# Designing a minibinder against a reactive intermediate/imine deaminase

The target is a reactive intermediate/imine deaminase from Lactobacillaceae. Its site combines hydrophobic side chains and lysines on helices with neighboring loops and the end of the chain.

Target sequence: MKKEIISTQNAPAAVGPYSQAVKLGNFLFCSGQVGIDPQNEKLVSGGIIAETKQIFKNIKSILIASGFITEEITKVNIYMTDIKAFQSVNEIYSLFFKNIDKLPVRSTVEISALPLGASIEIEITAIKCDNKD

The starting binder is a helical, 94-residue miniprotein: SKLVERLYDQFQDFKQRFRERRRREGGGDDDEDDDDELDYLLDDIALLLIRIIAKRFSDGDDEDIARRFRKAIRKLANMSEDELRDFLRELRRQ

Folding the sequences together gives this model.
């Protein structure tokens, strides 16, 4: 099983000692995403709602570059600086997964801080399934 | 994958035309969440469709896969949202 580094210009560049994602056979391990626009490498304005929408755009770009699909997202970790915003985040999350039959497992926690003063970070793991019924 | 990214970029043009047609027919509004929902649905279809075509015609070259993808996209152009959701469910069975 060969370790493959995923890199795309359509998601925020890796600006440190990490990869955007690592593919290992049927497994995709993704770095957490914050609401950075890959075109200007800046956190989007508009607070946690705008940041969450940008995060899902970034995640989609990683899936595309790696050859994975949304249904294969298996685990989601959500890190927020203010848990009171969870309902707003969950609305966007629900739209992203609206047409997915088998939803990933999910954990959501409040944390003290995120890079660049971000309000939210989302980390996914995806696994390819060989059989679909 | 360079092929998947290229085909998905081409699919963005289709999505834009699809949304524009929907607005002219009075189906769309200015609600950003409705546009996001449709984009996610179309993206899920496109990604799965590319995978199925590439797998089914794995002994073809990239241009053969691209041609088949473009043919499949033309079938989507006149589908309603309900038909698109049904199509996605059918693709998942493959």
């Amino acid at each position: 099983m060969k370790k493959e580094i995923i890199s795309t210009q359509n998601a925020p560049a890796a600006v440190g000692p990490y990869s955007q994602a690592v593919k290992l056979g049927n497994f995709l391990f993704c770095s957490g995403q914050v609401g950075i626009d890959p075109q200007n490498e800046k956190l989007v304005s508009g607070g946690i709602i705008a940041e969450t929408k940008q995060i899902f755009k970034n995640i989609k770009s990683i899936l595309i570059a790696s050859g994975f699909i949304t249904e294969e997202i298996t685990k989601v970790n959500i890190y927020m600086t203010d848990i009171k915003a969870f309902q707003s985040v969950n609305e966007i999350y629900s739209l992203f997964f609206k047409n997915i039959d088998k939803l990933p497992v999910r954990s959501t926690v409040e944390i003290s801080a995120l890079p660049l003063g971000a309000s939210i970070e989302i980390e996914i793991t995806a696994i390819k399934c060989d059989n679909k019924d | 994958s360079k092929l998947v990214e290229r085909l998905y970029d081409q699919f963005q043009d289709f999505k834009q035309r699809f949304r524009e047609r929907r607005r002219r027919e009075g189906g769309g509004d200015d609600d950003e969440d409705d546009d996001d929902e449709l984009d996610y649905l179309l993206d899920d279809i496109a990604l799965l469709l590319i995978r199925i075509i590439a797998k089914r015609f794995s002994d073809g070259d990239d241009e053969d896969i691209a041609r088949r993808f473009r043919k499949a996209i033309r079938k989507l152009a006149n589908m309603s949202e309900d038909e698109l959701r049904d199509f996605l469910r059918e693709l998942r069975r493959q």

Every structure and outcome here comes from computation, with no affinity measured. All mutations are in the binder, and each design is built on the current lead, initially this starting sequence.

## 1. Arg67Ala

Does Arg67Ala compromise recognition of the target? No, predicted recognition is essentially unaffected. Neither side chain at this helix 3 position makes steady contact with the target. The current lead stays.

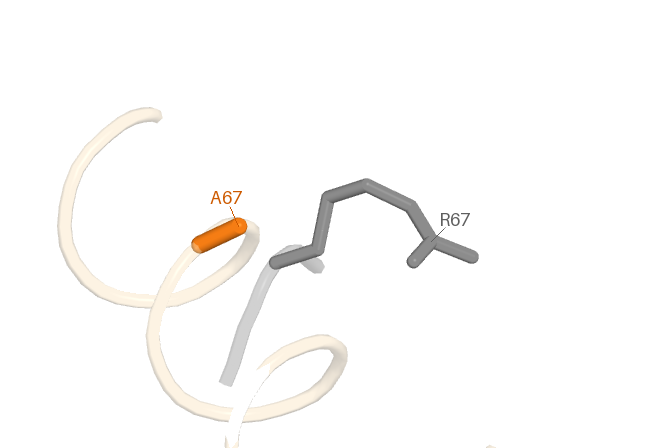
Arg67Ala has no target residue close enough to draw; close-ups show old side chains in gray, new ones in orange and target residues in blue. Only one of the repeated predictions is pictured each time, with dashes for its possible hydrogen bonds; some don't hold up in repeat predictions, and the text doesn't count them.

## 2. Arg92Asn

Does Arg92Asn leave binding better or worse? Neither; the predictions look about equal. On helix 4, arginine forms salt bridges with target Glu71 and Asp101 and also contacts Asn99 and Ile100. Asparagine only hydrogen-bonds to Glu71, suggesting that those exposed salt bridges add little. The current lead stays.

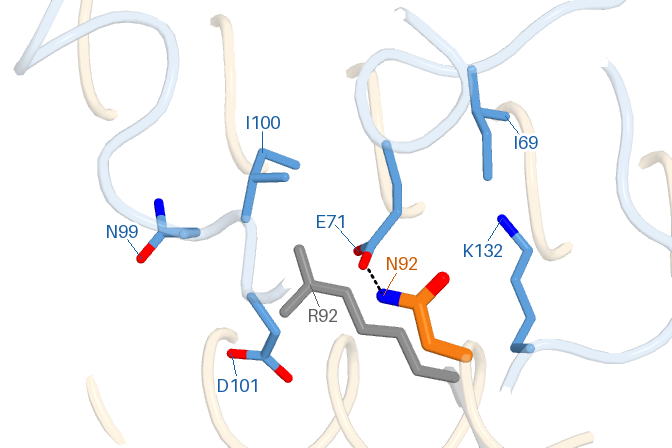
Arg92Asn near target Glu71, Asn99, Ile100 and Asp101.

## 3. Leu47Trp/Leu88Ile

Should Leu47Trp/Leu88Ile bind worse than the current lead? Yes, it is predicted to. Binder position 47, on helix 2, keeps target Ile64 but trades Ile69 for Gly67, while position 88 loses a faint contact with Asn99. The binder's N-terminal hydrogen bonds to the target also go. Tryptophan may be too bulky here, though either mutation could be responsible. Neither is kept.

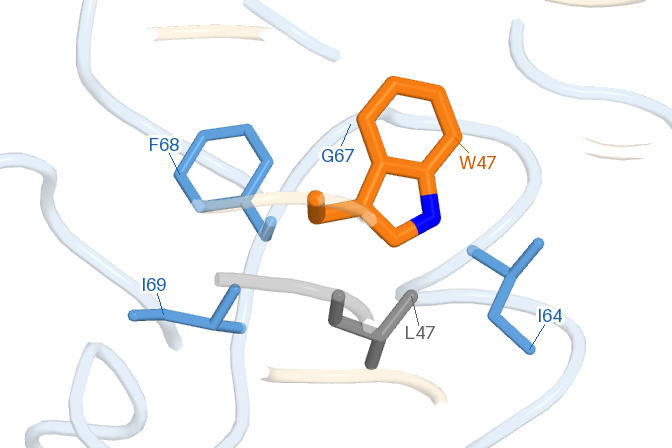
Leu47Trp with target Ile64, Gly67, Phe68 and Ile69.

## 4. Glu81Leu/Arg92Trp

Does Glu81Leu/Arg92Trp compromise recognition? No, modelled recognition improves. Binder position 81, on helix 4, has no steady target contact either way. Trp92 gives up arginine's salt bridges and lies against target Ile69, Glu71, Cys129, Asp130 and Asn131. Its broad ring plausibly covers this surface better, although it is not tested alone. This design becomes the current lead.

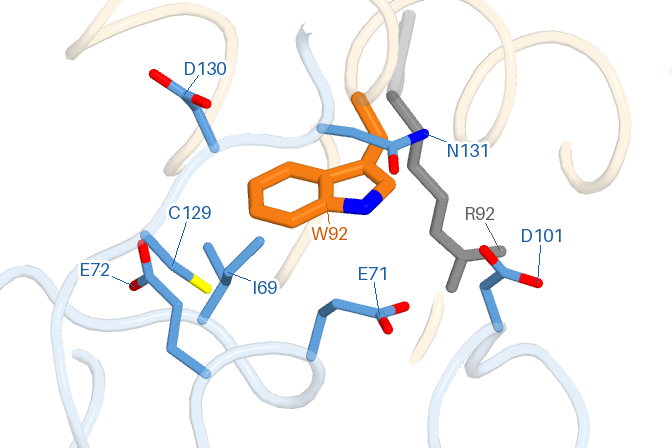
Arg92Trp with target Ile69, Glu71 and Cys129 to Asn131.

## 5. Glu37Ala/Arg89Gln

Is binding better or worse with Glu37Ala/Arg89Gln? Worse, by prediction. Binder Glu37, on helix 2, forms a salt bridge with target Lys98 and a hydrogen bond with Asn99; alanine only touches Leu95. The new Gln89 merely grazes target Asn99. Losing the polar pairing is the likelier cause, and both mutations are dropped.

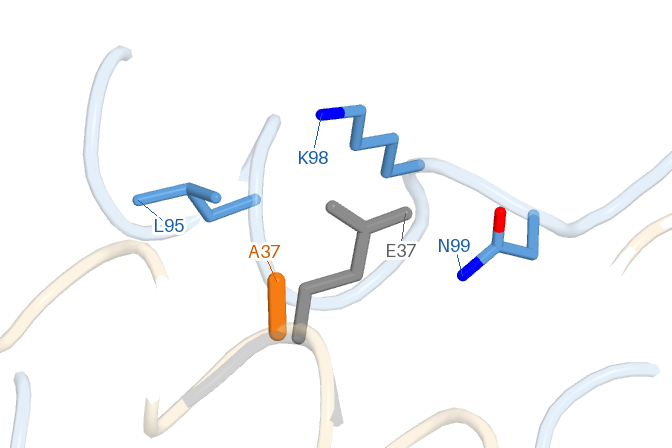
Glu37Ala with target Leu95, Lys98 and Asn99.

## 6. Tyr40Ile/Arg51Glu

Would we expect Tyr40Ile/Arg51Glu to bind worse? Yes, far worse. On helix 2, Tyr40 spans target Lys60, Leu95 and Phe96, whereas isoleucine reaches only Phe96. Binder Glu51 gains a salt bridge with target Lys128 but loses arginine's bridge to Glu72 and its hydrogen bond to the Gly67 backbone. Either loss may outweigh the new charge pair. The current lead stays.

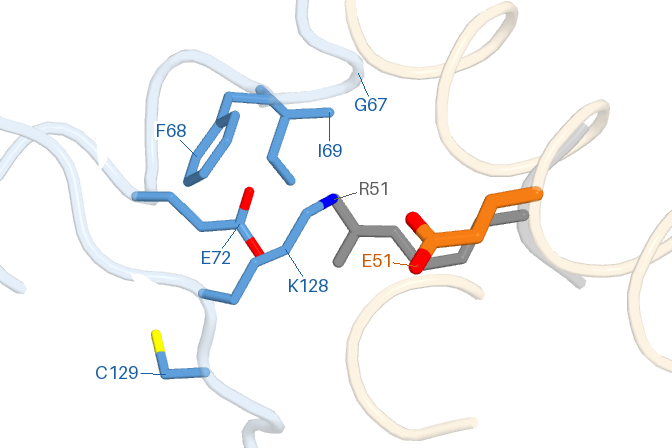
Arg51Glu with target Gly67, Glu72 and Lys128.

## 7. Asp43Glu

Does Asp43Glu compromise recognition? Yes, in the model it does. Aspartate on helix 2 rests against target Lys60 and Ile64; glutamate keeps only Lys60, and binder Arg51 loses its packing against target Lys128. With charge unchanged, the extra methylene probably fits less well. Aspartate is retained.

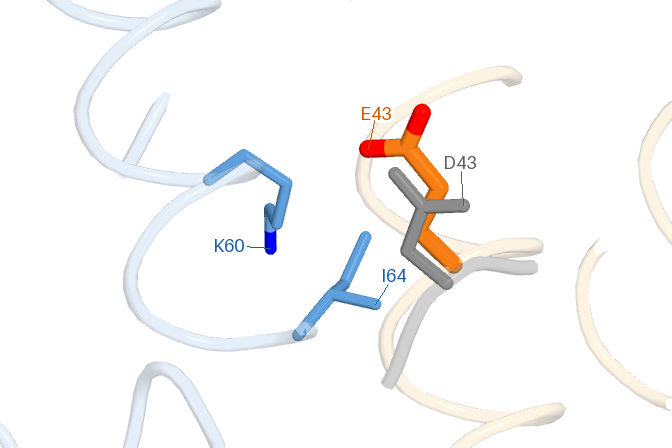
Asp43Glu with target Lys60 and Ile64.

## 8. Tyr8Phe/Leu48Phe

Does Tyr8Phe/Leu48Phe leave binding better or worse? Far worse, as computed. Binder position 8, on helix 1, still touches target Ile64, and position 48, on helix 2, still touches Ile69, so these contacts do not explain the drop. Binder Asp43, Asp44 and Arg51 lose contacts, perhaps because a ring at 48 disturbs their helix. Neither mutation is kept.

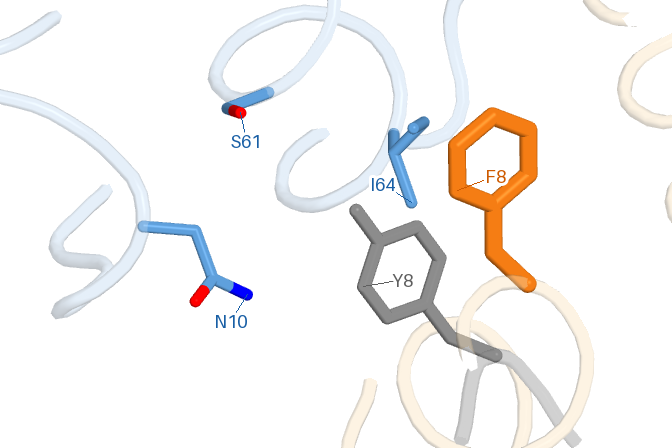
Tyr8Phe near target Asn10, Ser61 and Ile64.

## 9. Tyr40Trp/Trp92Met

Should Tyr40Trp/Trp92Met bind worse than the current lead? Yes, the prediction is far worse. Binder Trp40 keeps tyrosine's partners and adds target Phe56, while Met92 only brushes target Glu71 and Asn99. Losing the broad ring at 92 may be the cost, but crowding at 40 cannot be excluded. The current lead stays.

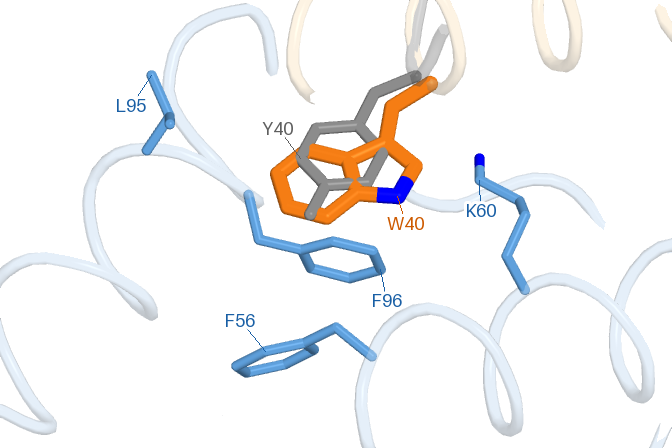
Tyr40Trp with target Phe56, Lys60, Leu95 and Phe96.

## 10. Glu32Trp

Does Glu32Trp compromise recognition? Yes, predicted recognition suffers. Glutamate on helix 2 forms a salt bridge with target Lys53. Tryptophan can lean on that lysine but cannot balance its charge, which seems to matter more here. Glutamate is retained.

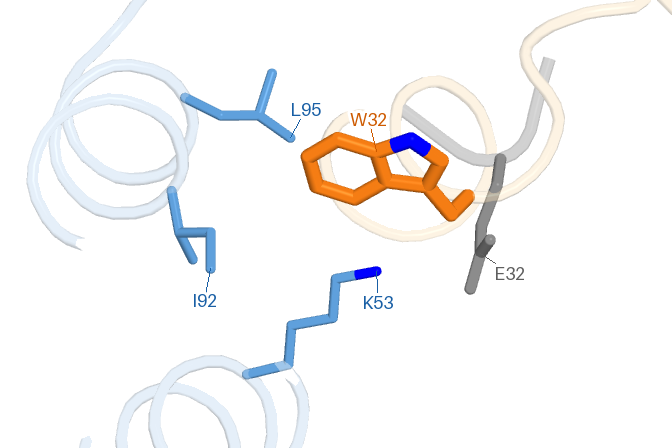
Glu32Trp with target Lys53, Ile92 and Leu95.

## 11. Leu47Tyr/Arg51Lys

Is binding better or worse with Leu47Tyr/Arg51Lys? It is computed to be worse. Binder Tyr47 adds hydrogen bonds to the backbone of target Leu63 and Phe68. Binder Lys51 still bonds to target Gly67, but loses the Glu72 salt bridge while remaining near the like-charged Lys128. That imbalance, or the bulk at 47, may outweigh the gains. Both mutations are dropped.

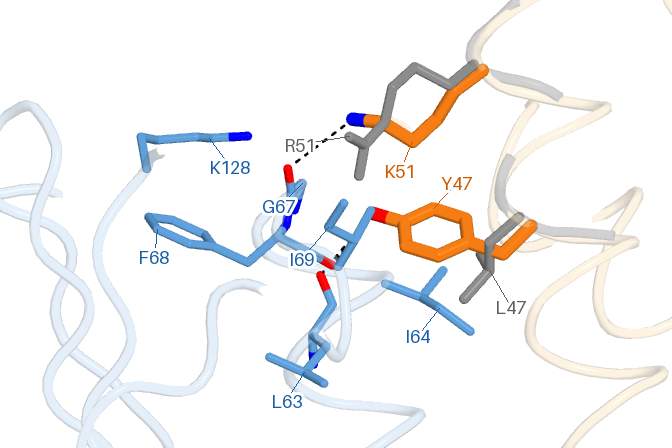
Leu47Tyr/Arg51Lys, with the old binder laid onto the new pose, near target Leu63, Gly67, Phe68 and Lys128.

## 12. Tyr8Ile/Leu47Val

Would we expect Tyr8Ile/Leu47Val to bind worse? No, it should bind better, according to the model. Binder Ile8 keeps the contact with target Ile64. Val47, though smaller than leucine, adds target Gly67 and Phe68 to Ile64 and Ile69. Compact, branched side chains may let the loop nestle closer, though the two effects cannot be separated. This becomes the current lead.

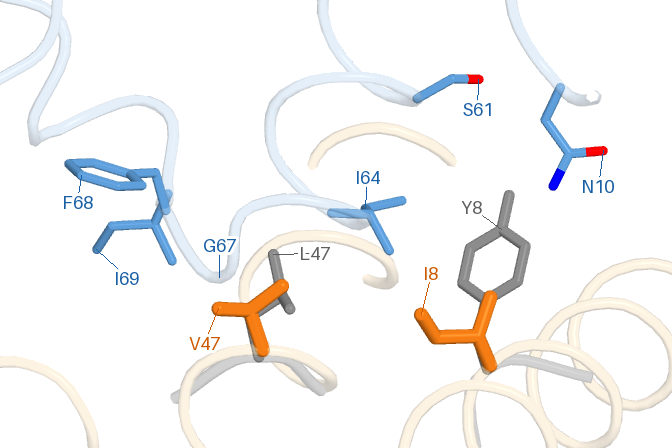
Tyr8Ile/Leu47Val with target Ile64, Gly67, Phe68 and Ile69.

## 13. Asp44His/Trp92Leu

Does Asp44His/Trp92Leu compromise recognition? Yes, the predicted loss is large. On helix 2, His44 preserves the hydrogen bonds to target Thr70 but loses aspartate's salt bridge with Lys60. Binder Leu92 only skims the surface that tryptophan covered. The binder also shifts, and its Glu37 separates from target Lys98. Either mutation could be responsible, and neither is kept.

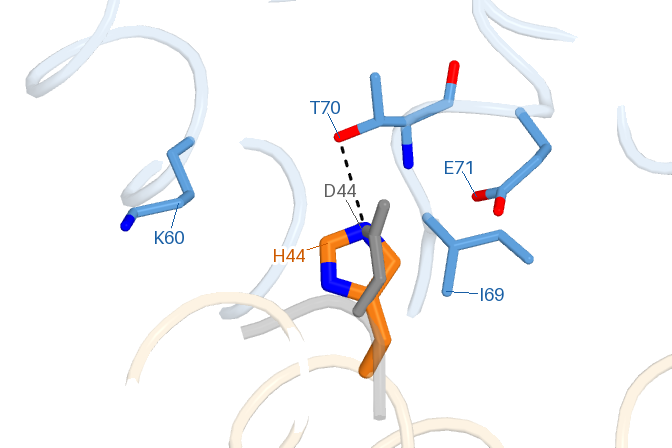
Asp44His with target Lys60, Ile69, Thr70 and Glu71.

## 14. Leu48Val

Does Leu48Val leave binding better or worse? Worse, in the model. Both side chains touch target Ile69, and binder Arg85 even gains a hydrogen bond to target Asn99, so the contacts offer no clear explanation. Given the earlier design with phenylalanine, leucine may simply be the best-fitting size tried. It stays.

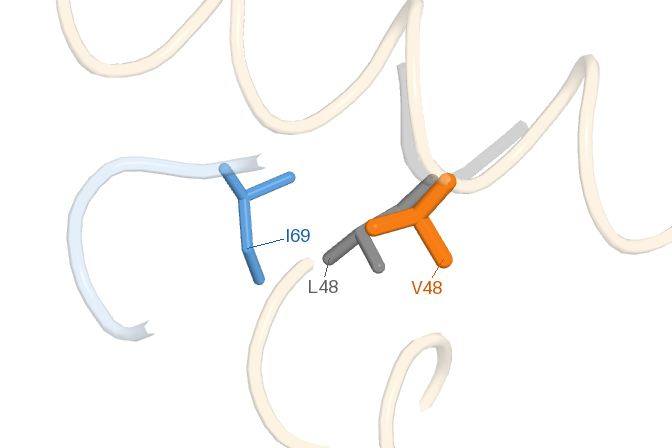
Leu48Val beside target Ile69.

## 15. Arg51Tyr/Arg93Gln

Should Arg51Tyr/Arg93Gln bind worse than the current lead? Yes, weaker binding is predicted. Binder Tyr51 makes no steady contact, giving up target Gly67, Glu72 and Lys128, and binder Val47 loses target Phe68. Binder position 93 grazes target Asn131 either way, so the loss of Arg51 is the likelier cause. The current lead stays.

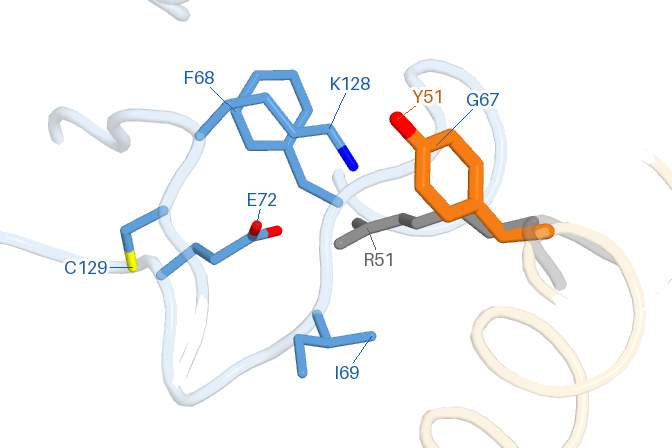
Arg51Tyr near target Gly67, Phe68, Glu72 and Lys128.

## 16. Gln12Tyr

Does Gln12Tyr compromise recognition? No, predicted recognition improves. Glutamine on helix 1 hardly reaches target Ile64, whereas tyrosine rests against both Ile64 and Asn10. The backbone of binder Tyr40 also gains a hydrogen bond to target Lys60. The new ring probably buries more of the hydrophobic patch, and this design becomes the current lead.

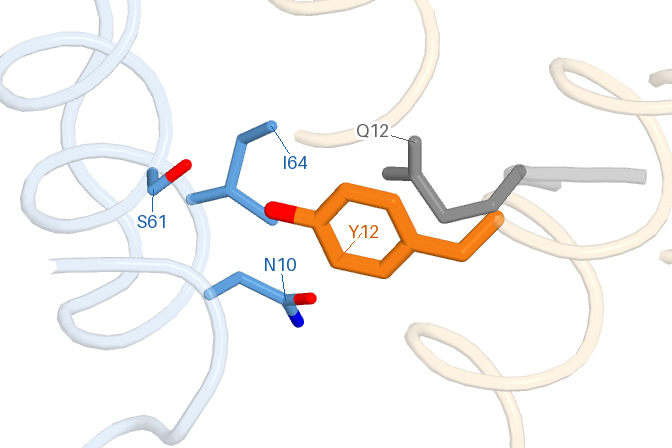
Gln12Tyr with target Asn10, Ser61 and Ile64.

## 17. Arg19Gln

Is binding better or worse with Arg19Gln? Neither; it is computed to be about equal. This helix 1 position has no steady target contact before or after, so its charge appears unimportant. The current lead stays.

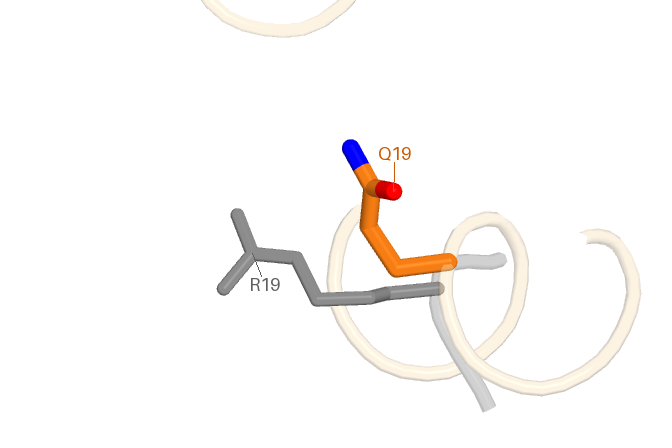
Arg19Gln, with no target residue close enough to draw.

## What this target wants from a binder

The best design is the one from step 16, carrying Tyr8Ile/Gln12Tyr/Leu47Val/Glu81Leu/Arg92Trp. It is predicted to bind far better than the starting binder, and its interface is modelled with confidence.

Final sequence: SKLVERLIDQFYDFKQRFRERRRREGGGDDDEDDDDELDYLLDDIAVLLIRIIAKRFSDGDDEDIARRFRKAIRKLANMSLDELRDFLRELWRQ

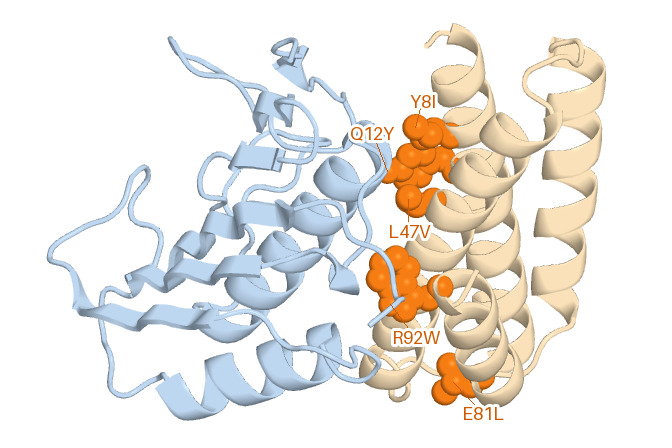
The final complex, with the target in pale blue, the binder in pale orange and side chains that differ from the start as orange spheres.

The predictions favor well-fitted nonpolar contact around target Ile64 and Ile69, supplied by binder Ile8, Tyr12, Val47 and Leu48. They also favor a broad aromatic at binder position 92, against the target's chain end, and keeping Tyr40 across target Leu95 and Phe96.

Along helix 2, they favor acids facing the target's lysines: Glu32 at Lys53, Glu37 at Lys98, and the short Asp43 and Asp44 at Lys60. Binder Arg51 appears suited to reaching both target Glu72 and the Gly67 backbone.

The predictions argue against rings at binder positions 47 and 48, shortening Leu48, lengthening Asp43, removing those acids, and replacing Arg51 or Trp92. Evidence is firmest at positions 12, 32, 43 and 48, where single mutations change the outcome; the other preferences are inferred from paired mutations.